# Minibinder changes against a Paenibacillaceae ester cyclase

The target was an ester cyclase from Paenibacillaceae.

Target sequence: MELEYLEAFPDKRYTVEEMIAQGEKVLVRMTVKGTHTGTFFGTAPTGNSIDVTLYRQYRVVDGKITEHRGWIDMVTMWHQLQAG

Starting binder sequence: SIRLNVEPDANLSLKEYEKGIKKYEKLVEKYEKKANKSQKNLVKFVAYHVILENFREFYGEKLAAAQ

Folding the sequences together gives this model.
């Protein structure tokens, strides 16, 4: 249920900040925090922490989640990895 | 706009994780049937789905560590 590149942060934790429903869709705004201990787009682990916004959108049809999409603040994440 | 803790305590026993999984499976099933009746029910369905997934993940990690 998560973006594949977040596997670089195996200790990652999510906090739901807001949930908004419209039609069949639920948009979830999250904060994700973690430590860069895995390889991230070819970048070796830095040991730096991330603290960024993640959005997930779920579509629910006939009581089933039929799709979900994720968007993450990649610019801020990349900046956090280089700050150390 | 209400903050929600969707992750279980990382220090629960295997049996406590199993209990939470059963609880949230029942809630997901309940709100699966109600999801099309209101926005509040749809939000609850998704919220319980996320919580259940986290319980299953934490349980799986603890089970693997016990081997």
């Amino acid at each position: 249920m998560e973006l594949e590149y977040l596997e670089a942060f195996p200790d990652k934790r999510y906090t739901v900040e807001e949930m908004i429903a419209q039609g069949e869709k639920v948009l979830v705004r999250m904060t994700v925090k973690g430590t860069h201990t895995g390889t991230f787009f070819g970048t070796a682990p830095t040991g730096n922490s991330i603290d960024v916004t993640l959005y997930r959108q779920y579509r629910v049809v006939d009581g089933k989640i039929t799709e979900h999409r994720g968007w993450i603040d990649m610019v801020t994440m990349w900046h956090q990895l280089q700050a150390g | 706009s209400i903050r929600l803790n969707v992750e279980p305590d990382a220090n629960l026993s295997l049996k406590e994780y199993e209990k939470g999984i059963k609880k949230y499976e029942k809630l997901v099933e309940k709100y699966e049937k109600k999801a099309n009746k209101s926005q509040k029910n749809l939000v609850k369905f998704v919220a319980y789905h996320v919580i259940l997934e986290n319980f299953r993940e934490f349980y799986g990690e603890k089970l693997a560590a016990a081997q």

All structures and effects on binding described here were predicted by computer, and none was measured.

## 1. L42F/E53L

With L42F/E53L introduced, predicted affinity fell far below that of the starting binder, which served as the first reference. Both positions lay in binder helix 2, where L42 had rested against target E24, V26 and V60, and E53 against target M1. The mutant could not be placed reliably. A rigid ring at 42 may have fitted poorly, but the changes were not tested separately.

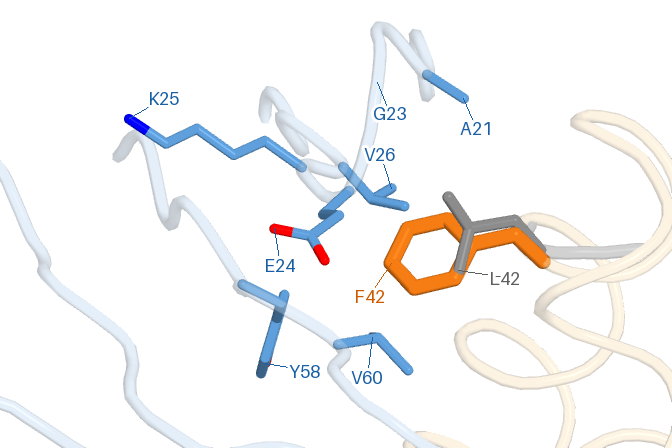
L42F overlaid on the earlier pose, with the old side chain gray, the new one orange and target residues, including E24, V26 and V60, blue. Throughout, dashed lines are the polar contacts of just the one model drawn; the text goes by what most predictions agree on, which may be fewer bonds.

## 2. R3N/L42H

The predicted outcome of R3N/L42H was a much less stable complex. R3, in the binder's N-terminal loop, had formed a salt bridge with target E17, which neutral asparagine could not reproduce. Histidine put a polar ring where L42 had met the target's valines. Either could have hurt, but no dependable binding mode emerged to show which.

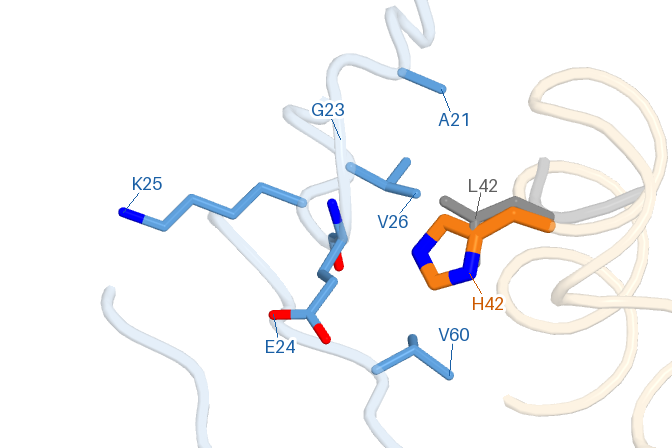
L42H overlaid on the earlier pose, near target E24, V26 and V60.

## 3. R3G/V46W

The R3G/V46W form was predicted to grip the target far less tightly, and its position was uncertain. Binder V46, in helix 2, had nestled among target M19, V26 and Y58, a space probably too small for tryptophan. Glycine also removed the charge that had paired with target E17.

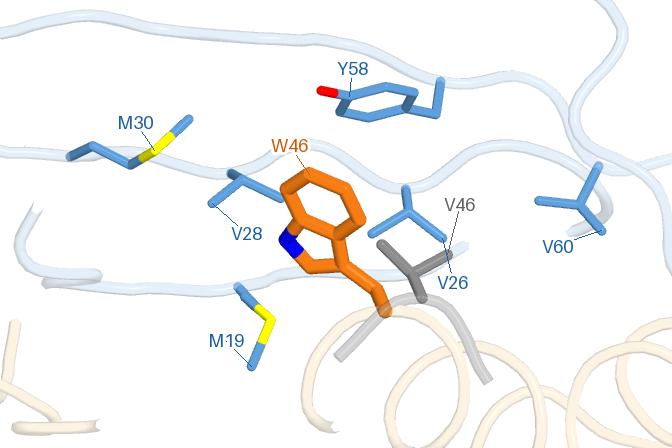
V46W among target M19, V26, V28 and Y58.

## 4. V46F/V50L

The bottom line on V46F/V50L was much poorer predicted binding, with no convincing placement. Binder V50, a turn along helix 2 from V46, had only grazed target Y58. Enlarging both valines may have held the helix off the target's sheet, even though the new side chains were also hydrophobic.

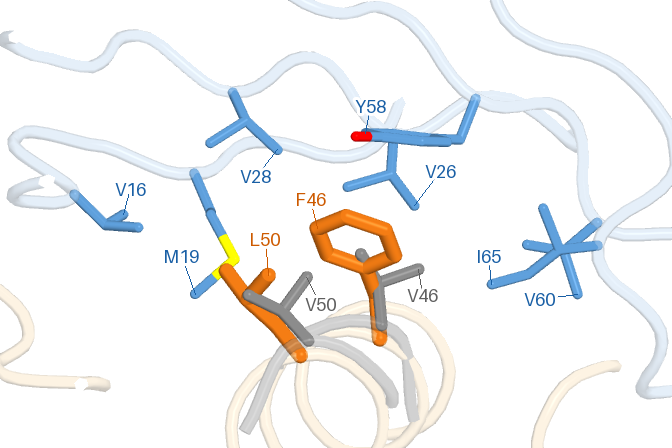
V46F/V50L with target M19, V26, Y58 and I65.

## 5. E32Q/A47L

Against the reference, E32Q/A47L was predicted to bind better. In binder helix 1, Q32 kept the contact with target G63 and added a hydrogen bond to its backbone; an amide can donate such a bond, whereas a carboxylate cannot. In helix 2, L47 met target M19 as alanine had, but offered more nonpolar surface. Binder N5 and E7 also gained hydrogen bonds to target R13. Neither change could be credited alone, and the pair became the reference.

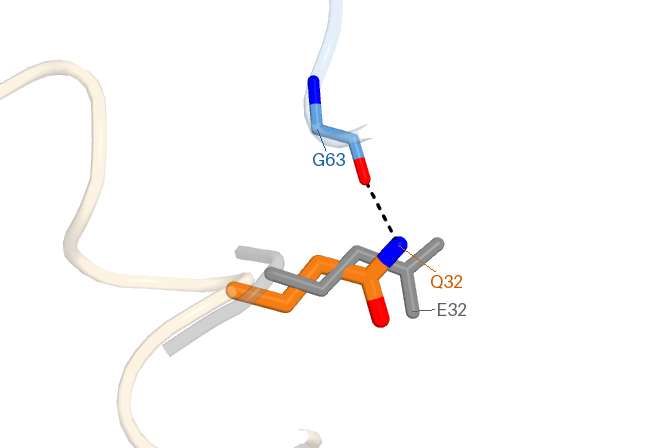
E32Q beside target G63.

## 6. I2S/L4R/E53Y

Computed affinity following I2S/L4R/E53Y turned out lower. Locally, little differed: binder S2 still skimmed target V16 and E17, R4 kept the backbone hydrogen bond to target V16, and Y53 brushed target M1 where the reference glutamate had no lasting contact. However, binder N5 and E7 lost their hydrogen bonds to target R13, and E7 its salt bridge, suggesting a disturbed N-terminal segment.

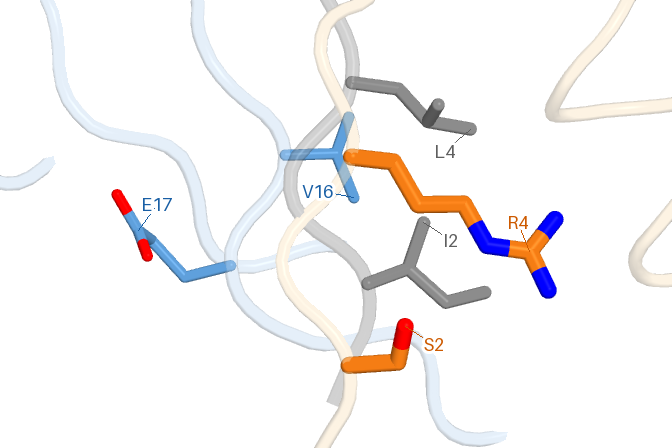
I2S/L4R alongside target V16 and E17.

## 7. R3K/Q32E/L42A

With R3K/Q32E/L42A introduced, predicted affinity fell sharply, and no reliable complex was obtained. Lysine preserved the positive charge that had paired with target E17, but Q32E removed the amide bonded to target G63. Alanine was probably too short to cover target V26 and V60 as binder L42 had.

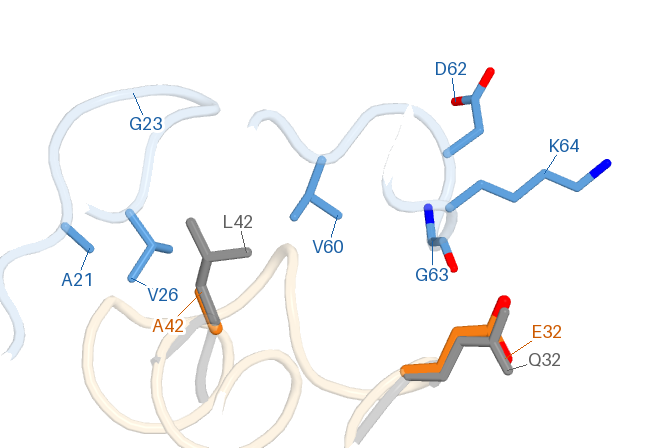
Q32E/L42A overlaid on the earlier pose, near target V26, V60 and G63.

## 8. R3K/P8I

The modelled outcome of R3K/P8I was a far more stable complex, and this mutant became the reference. P8, in the binder's strand, had only brushed target R13. I8 lay against target Y14 and formed a backbone hydrogen bond with it, plausibly because replacing proline restored the backbone NH used in strand pairing.

The binder also shifted. K3 contacted target E18 in place of the salt bridge to E17, and binder S1 reached target E18 and I20. Binder L4 and V6 gave up their earlier interactions with target V16, and N5 its bond to target R13. The share owed to each change remained unknown.

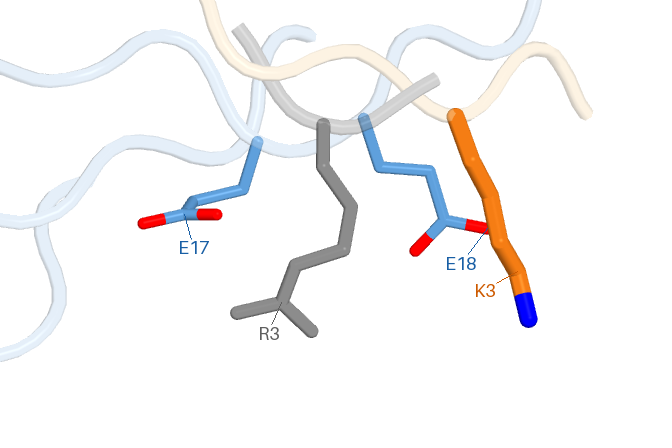
R3K near target E17 and E18, with the old binder overlaid on the new pose.

## 9. K3R/I8P/L47A

The K3R/I8P/L47A form was expected to hold the target much less tightly. Binder R3 regained its salt bridge to target E17, but P8 lost hold of target Y14, and A47 reached only target M19 where leucine had also reached V16. Backbone bonds from binder I2 and L4 to target M19 and E17 disappeared too. The salt bridge apparently could not compensate for the lost pairing and hydrophobic contact.

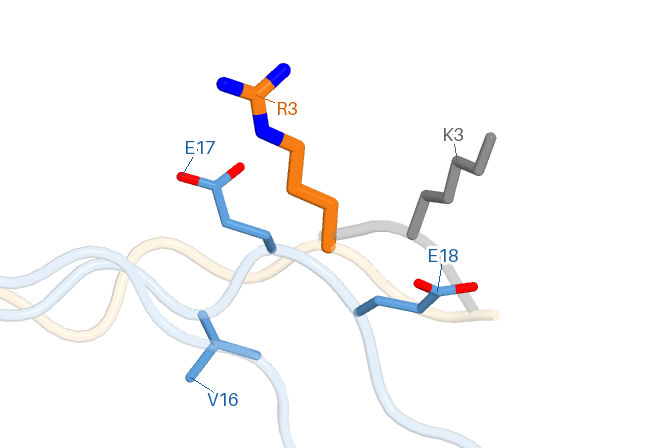
K3R beside target V16, E17 and E18.

## 10. Q32I/L42R/F58L

On balance, Q32I/L42R/F58L left predicted binding about the same, and the reference stood. Binder I32 touched target G63 without the hydrogen bond, and L58, in helix 2, kept target K12 but lost Y14. Binder R42 still covered target V26 and V60, presumably with its aliphatic stem, and added a hydrogen bond to the backbone of target G23. Binder E57 picked up target Y14, so gains and losses may have cancelled.

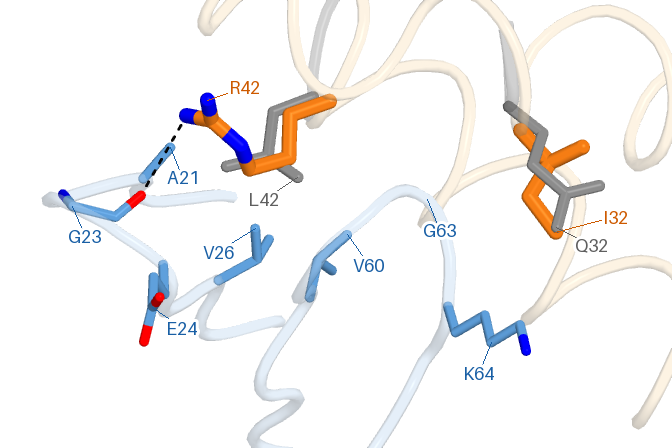
Q32I/L42R with target G23, V26, V60 and G63.

## 11. Q39L/F45Y/L47D

Compared with the reference, Q39L/F45Y/L47D was predicted to bind far worse and had no well-defined placement. Along binder helix 2, leucine could not keep Q39's hydrogen bond to target G23, and tyrosine added a hydroxyl to the ring that had met target V60, G63 and I65. Aspartate put a charge where L47 had covered target V16 and M19, probably a costly place to bury one.

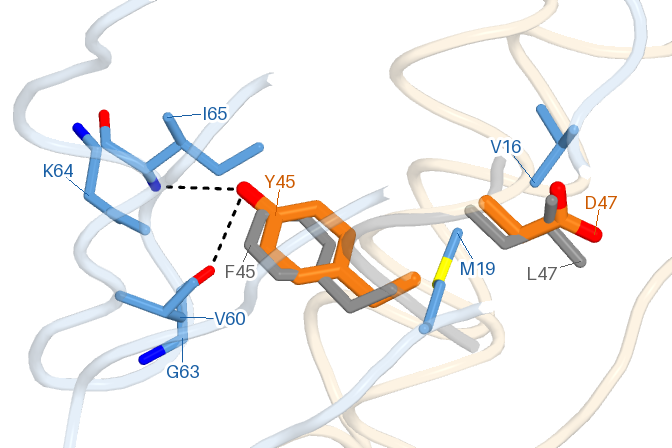
F45Y/L47D with target V16, M19, V60 and I65.

## 12. S1F/I8M

Predicted affinity following S1F/I8M came out much lower. Binder F1 stayed against target E18 and I20 but lost serine's hydrogen bond to E18. M8 retained both the backbone bond and the packing with target Y14. The lost bond may have contributed, but the contacts did not explain so large a drop.

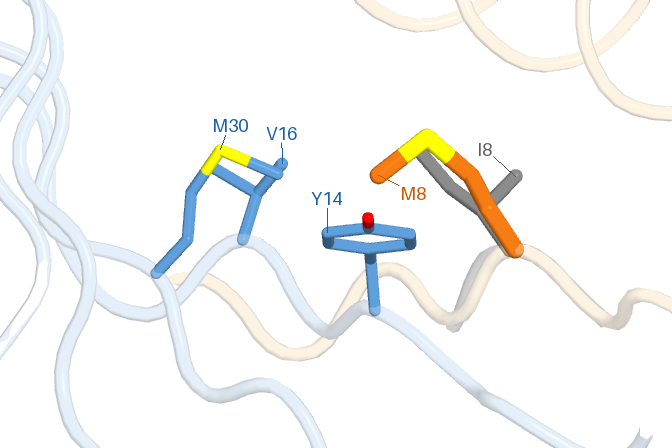
I8M near target Y14, V16 and M30.

## 13. N5D/Q32Y/E57M

With N5D/Q32Y/E57M introduced, modelled affinity fell. Binder D5 made backbone bonds to target V16 and E17 that asparagine had lacked, but brought a negative charge close to E17. Y32 lost the hydrogen bond to target G63. In helix 2, M57 touched target M1, K12 and Y14 without glutamate's bond to the M1 backbone. Repulsion and lost polar bonds may have outweighed the added contact.

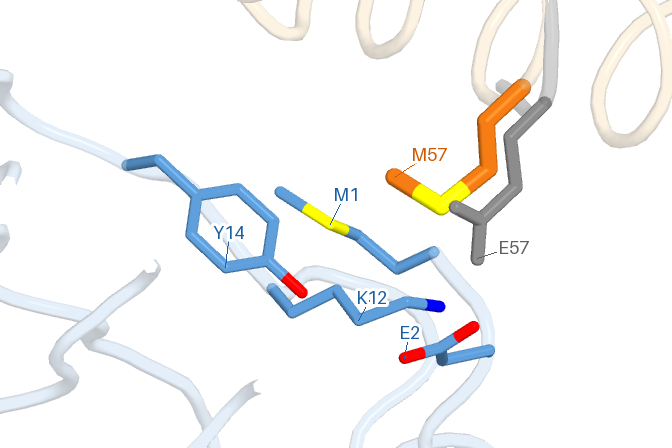
E57M among target M1, E2, K12 and Y14.

## 14. I2V/F45L

The predicted outcome of I2V/F45L was a complex of about equal stability, so the reference was kept. Binder V2 preserved the backbone bond to target M19, an interaction that did not involve its side chain. L45 retained target G63 but no longer reached V60 or I65, suggesting that the aromatic ring was dispensable here.

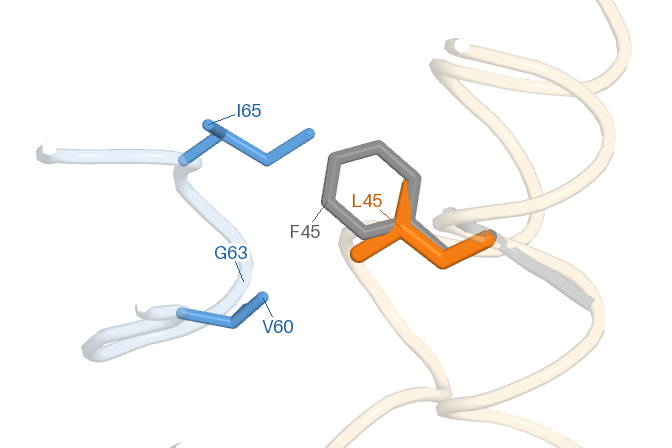
F45L beside target V60, G63 and I65.

## 15. V46R/L47F

The V46R/L47F form was predicted to grip far more weakly and could not be positioned with confidence. Binder V46 and L47 had together covered target V16, M19, V26 and Y58. Arginine brought bulk and charge to this largely nonpolar patch, and phenylalanine may have added crowding. As in mutants 3 and 4, a larger residue at 46 accompanied the loss.

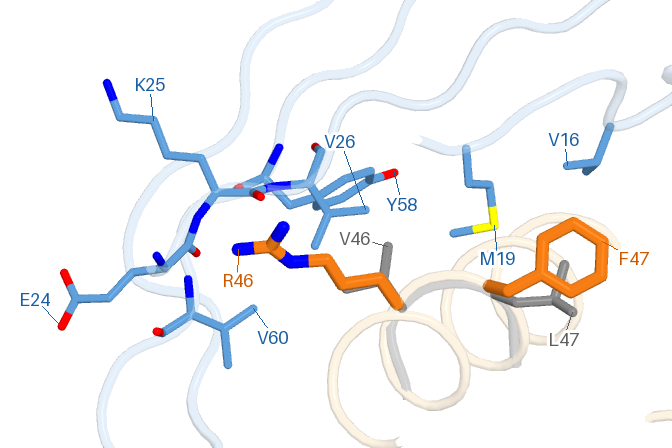
V46R/L47F overlaid on the earlier pose, near target V16, M19, V26 and Y58.

## 16. V6N/F45Y

The bottom line on V6N/F45Y was poorer predicted binding. Binder N6 kept the strand's backbone bond to target V16, while Y45 kept the ring's contacts and added a hydrogen bond to target G63. Binder D9 gained a salt bridge to target R13, but S1 lost target E18 and L4 lost target V16. Asparagine suits strands less well than valine and may have loosened the N-terminus.

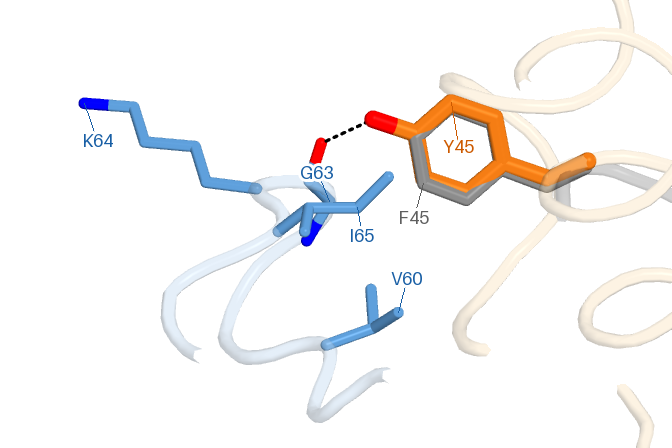
F45Y beside target V60, G63, K64 and I65.

## 17. I8V/L47K

Set against the reference, I8V/L47K was computed to bind far worse. The shorter binder V8 kept its backbone bond to target Y14 but lost the packing there, and K47 touched target M19 without reaching V16. A charge on that hydrophobic surface probably hurt, and a new salt bridge from binder E7 to target R13 did not rescue the mutant.

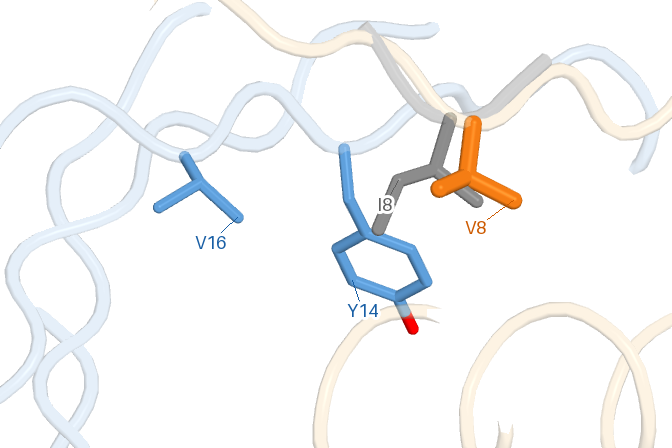
I8V near target Y14 and V16.

## 18. L4I/I8F/Q67S

Expected affinity following L4I/I8F/Q67S turned out lower. Binder I4 and F8 kept the old contacts, with I4 adding target E18 and F8 adding target V16 and M30. Binder position 67 had no lasting contact either way. Although binder S1 lost its packing against target E18, the contacts mostly grew and offered no clear explanation.

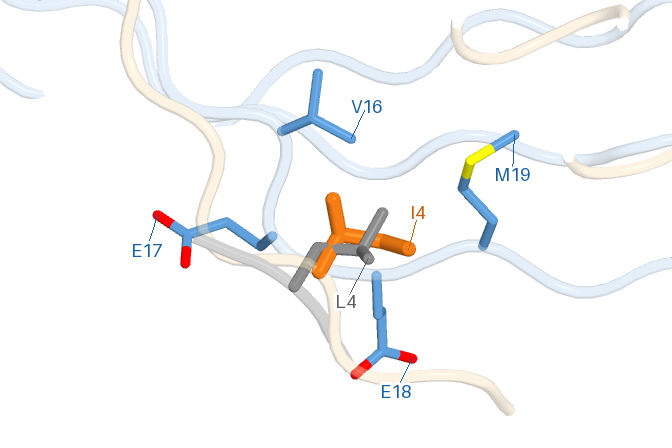
L4I alongside target V16, E17, E18 and M19.

## 19. I2M/A10G/N54I

With I2M/A10G/N54I introduced, predicted affinity rose, and the mutant became the reference. Binder M2 kept the backbone bond to target M19. G10 formed one with target K12, which alanine had only skimmed, perhaps helped by glycine's flexibility. In helix 2, nonpolar I54 kept target Y14 and added M1. Salt bridges also appeared from binder E7 to target R13 and from binder E53 to target R56. No single change could be credited.

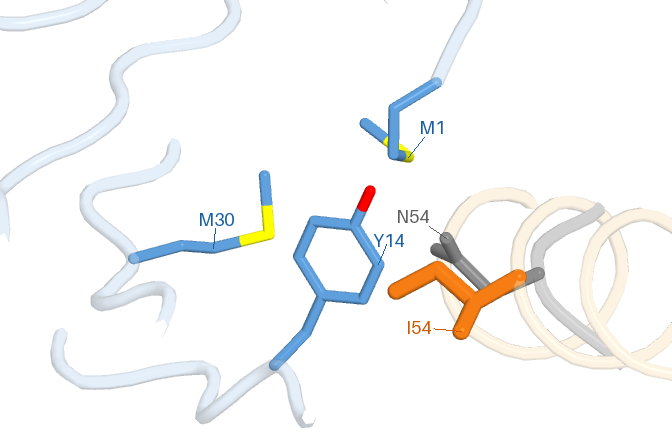
N54I among target M1, Y14 and M30.

## What the target wanted from a binder

Mutant 19 was the best design overall. It carried I2M/R3K/P8I/A10G/E32Q/A47L/N54I and was predicted to bind far better than the starting binder.

Final binder sequence: SMKLNVEIDGNLSLKEYEKGIKKYEKLVEKYQKKANKSQKNLVKFVLYHVILEIFREFYGEKLAAAQ

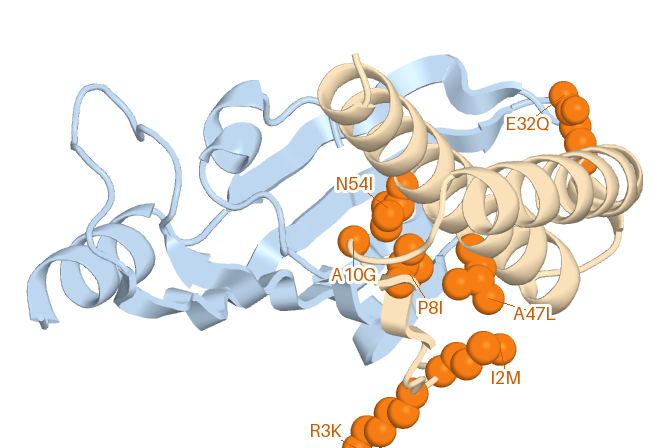
The final complex, with the target pale blue, the binder pale orange and side chains that differ from the start as orange spheres.

The predictions favored an extended binder N-terminus paired along target residues 12 to 19, through the backbone at binder positions 2, 4, 6, 8 and 10. Isoleucine was preferred at 8, since mutants bringing in proline, valine, methionine or phenylalanine all fared worse. Polar side chains supported the pairing, with binder S1 bonding to target E18 and binder E7 to target R13.

They also favored a closely fitted hydrophobic face on binder helix 2: a small valine at 46 against target M19, V26 and Y58, leucine at 47 over target V16 and M19, and aliphatic residues at 43, 50 and 54. Binder position 42 appeared to need a flexible chain long enough to cover target V26 and V60, either leucine or arginine, while 45 accepted phenylalanine or leucine. Around this face, binder Q32, Q39 and E57 bonded to the target's backbone, although the bond from Q32 was not essential.

The predictions argued against proline in the pairing strand, bulk at binder position 46, charge at 47, rings or alanine at 42, and tyrosine at 45. Because every mutant combined changes, these preferences remained inferences.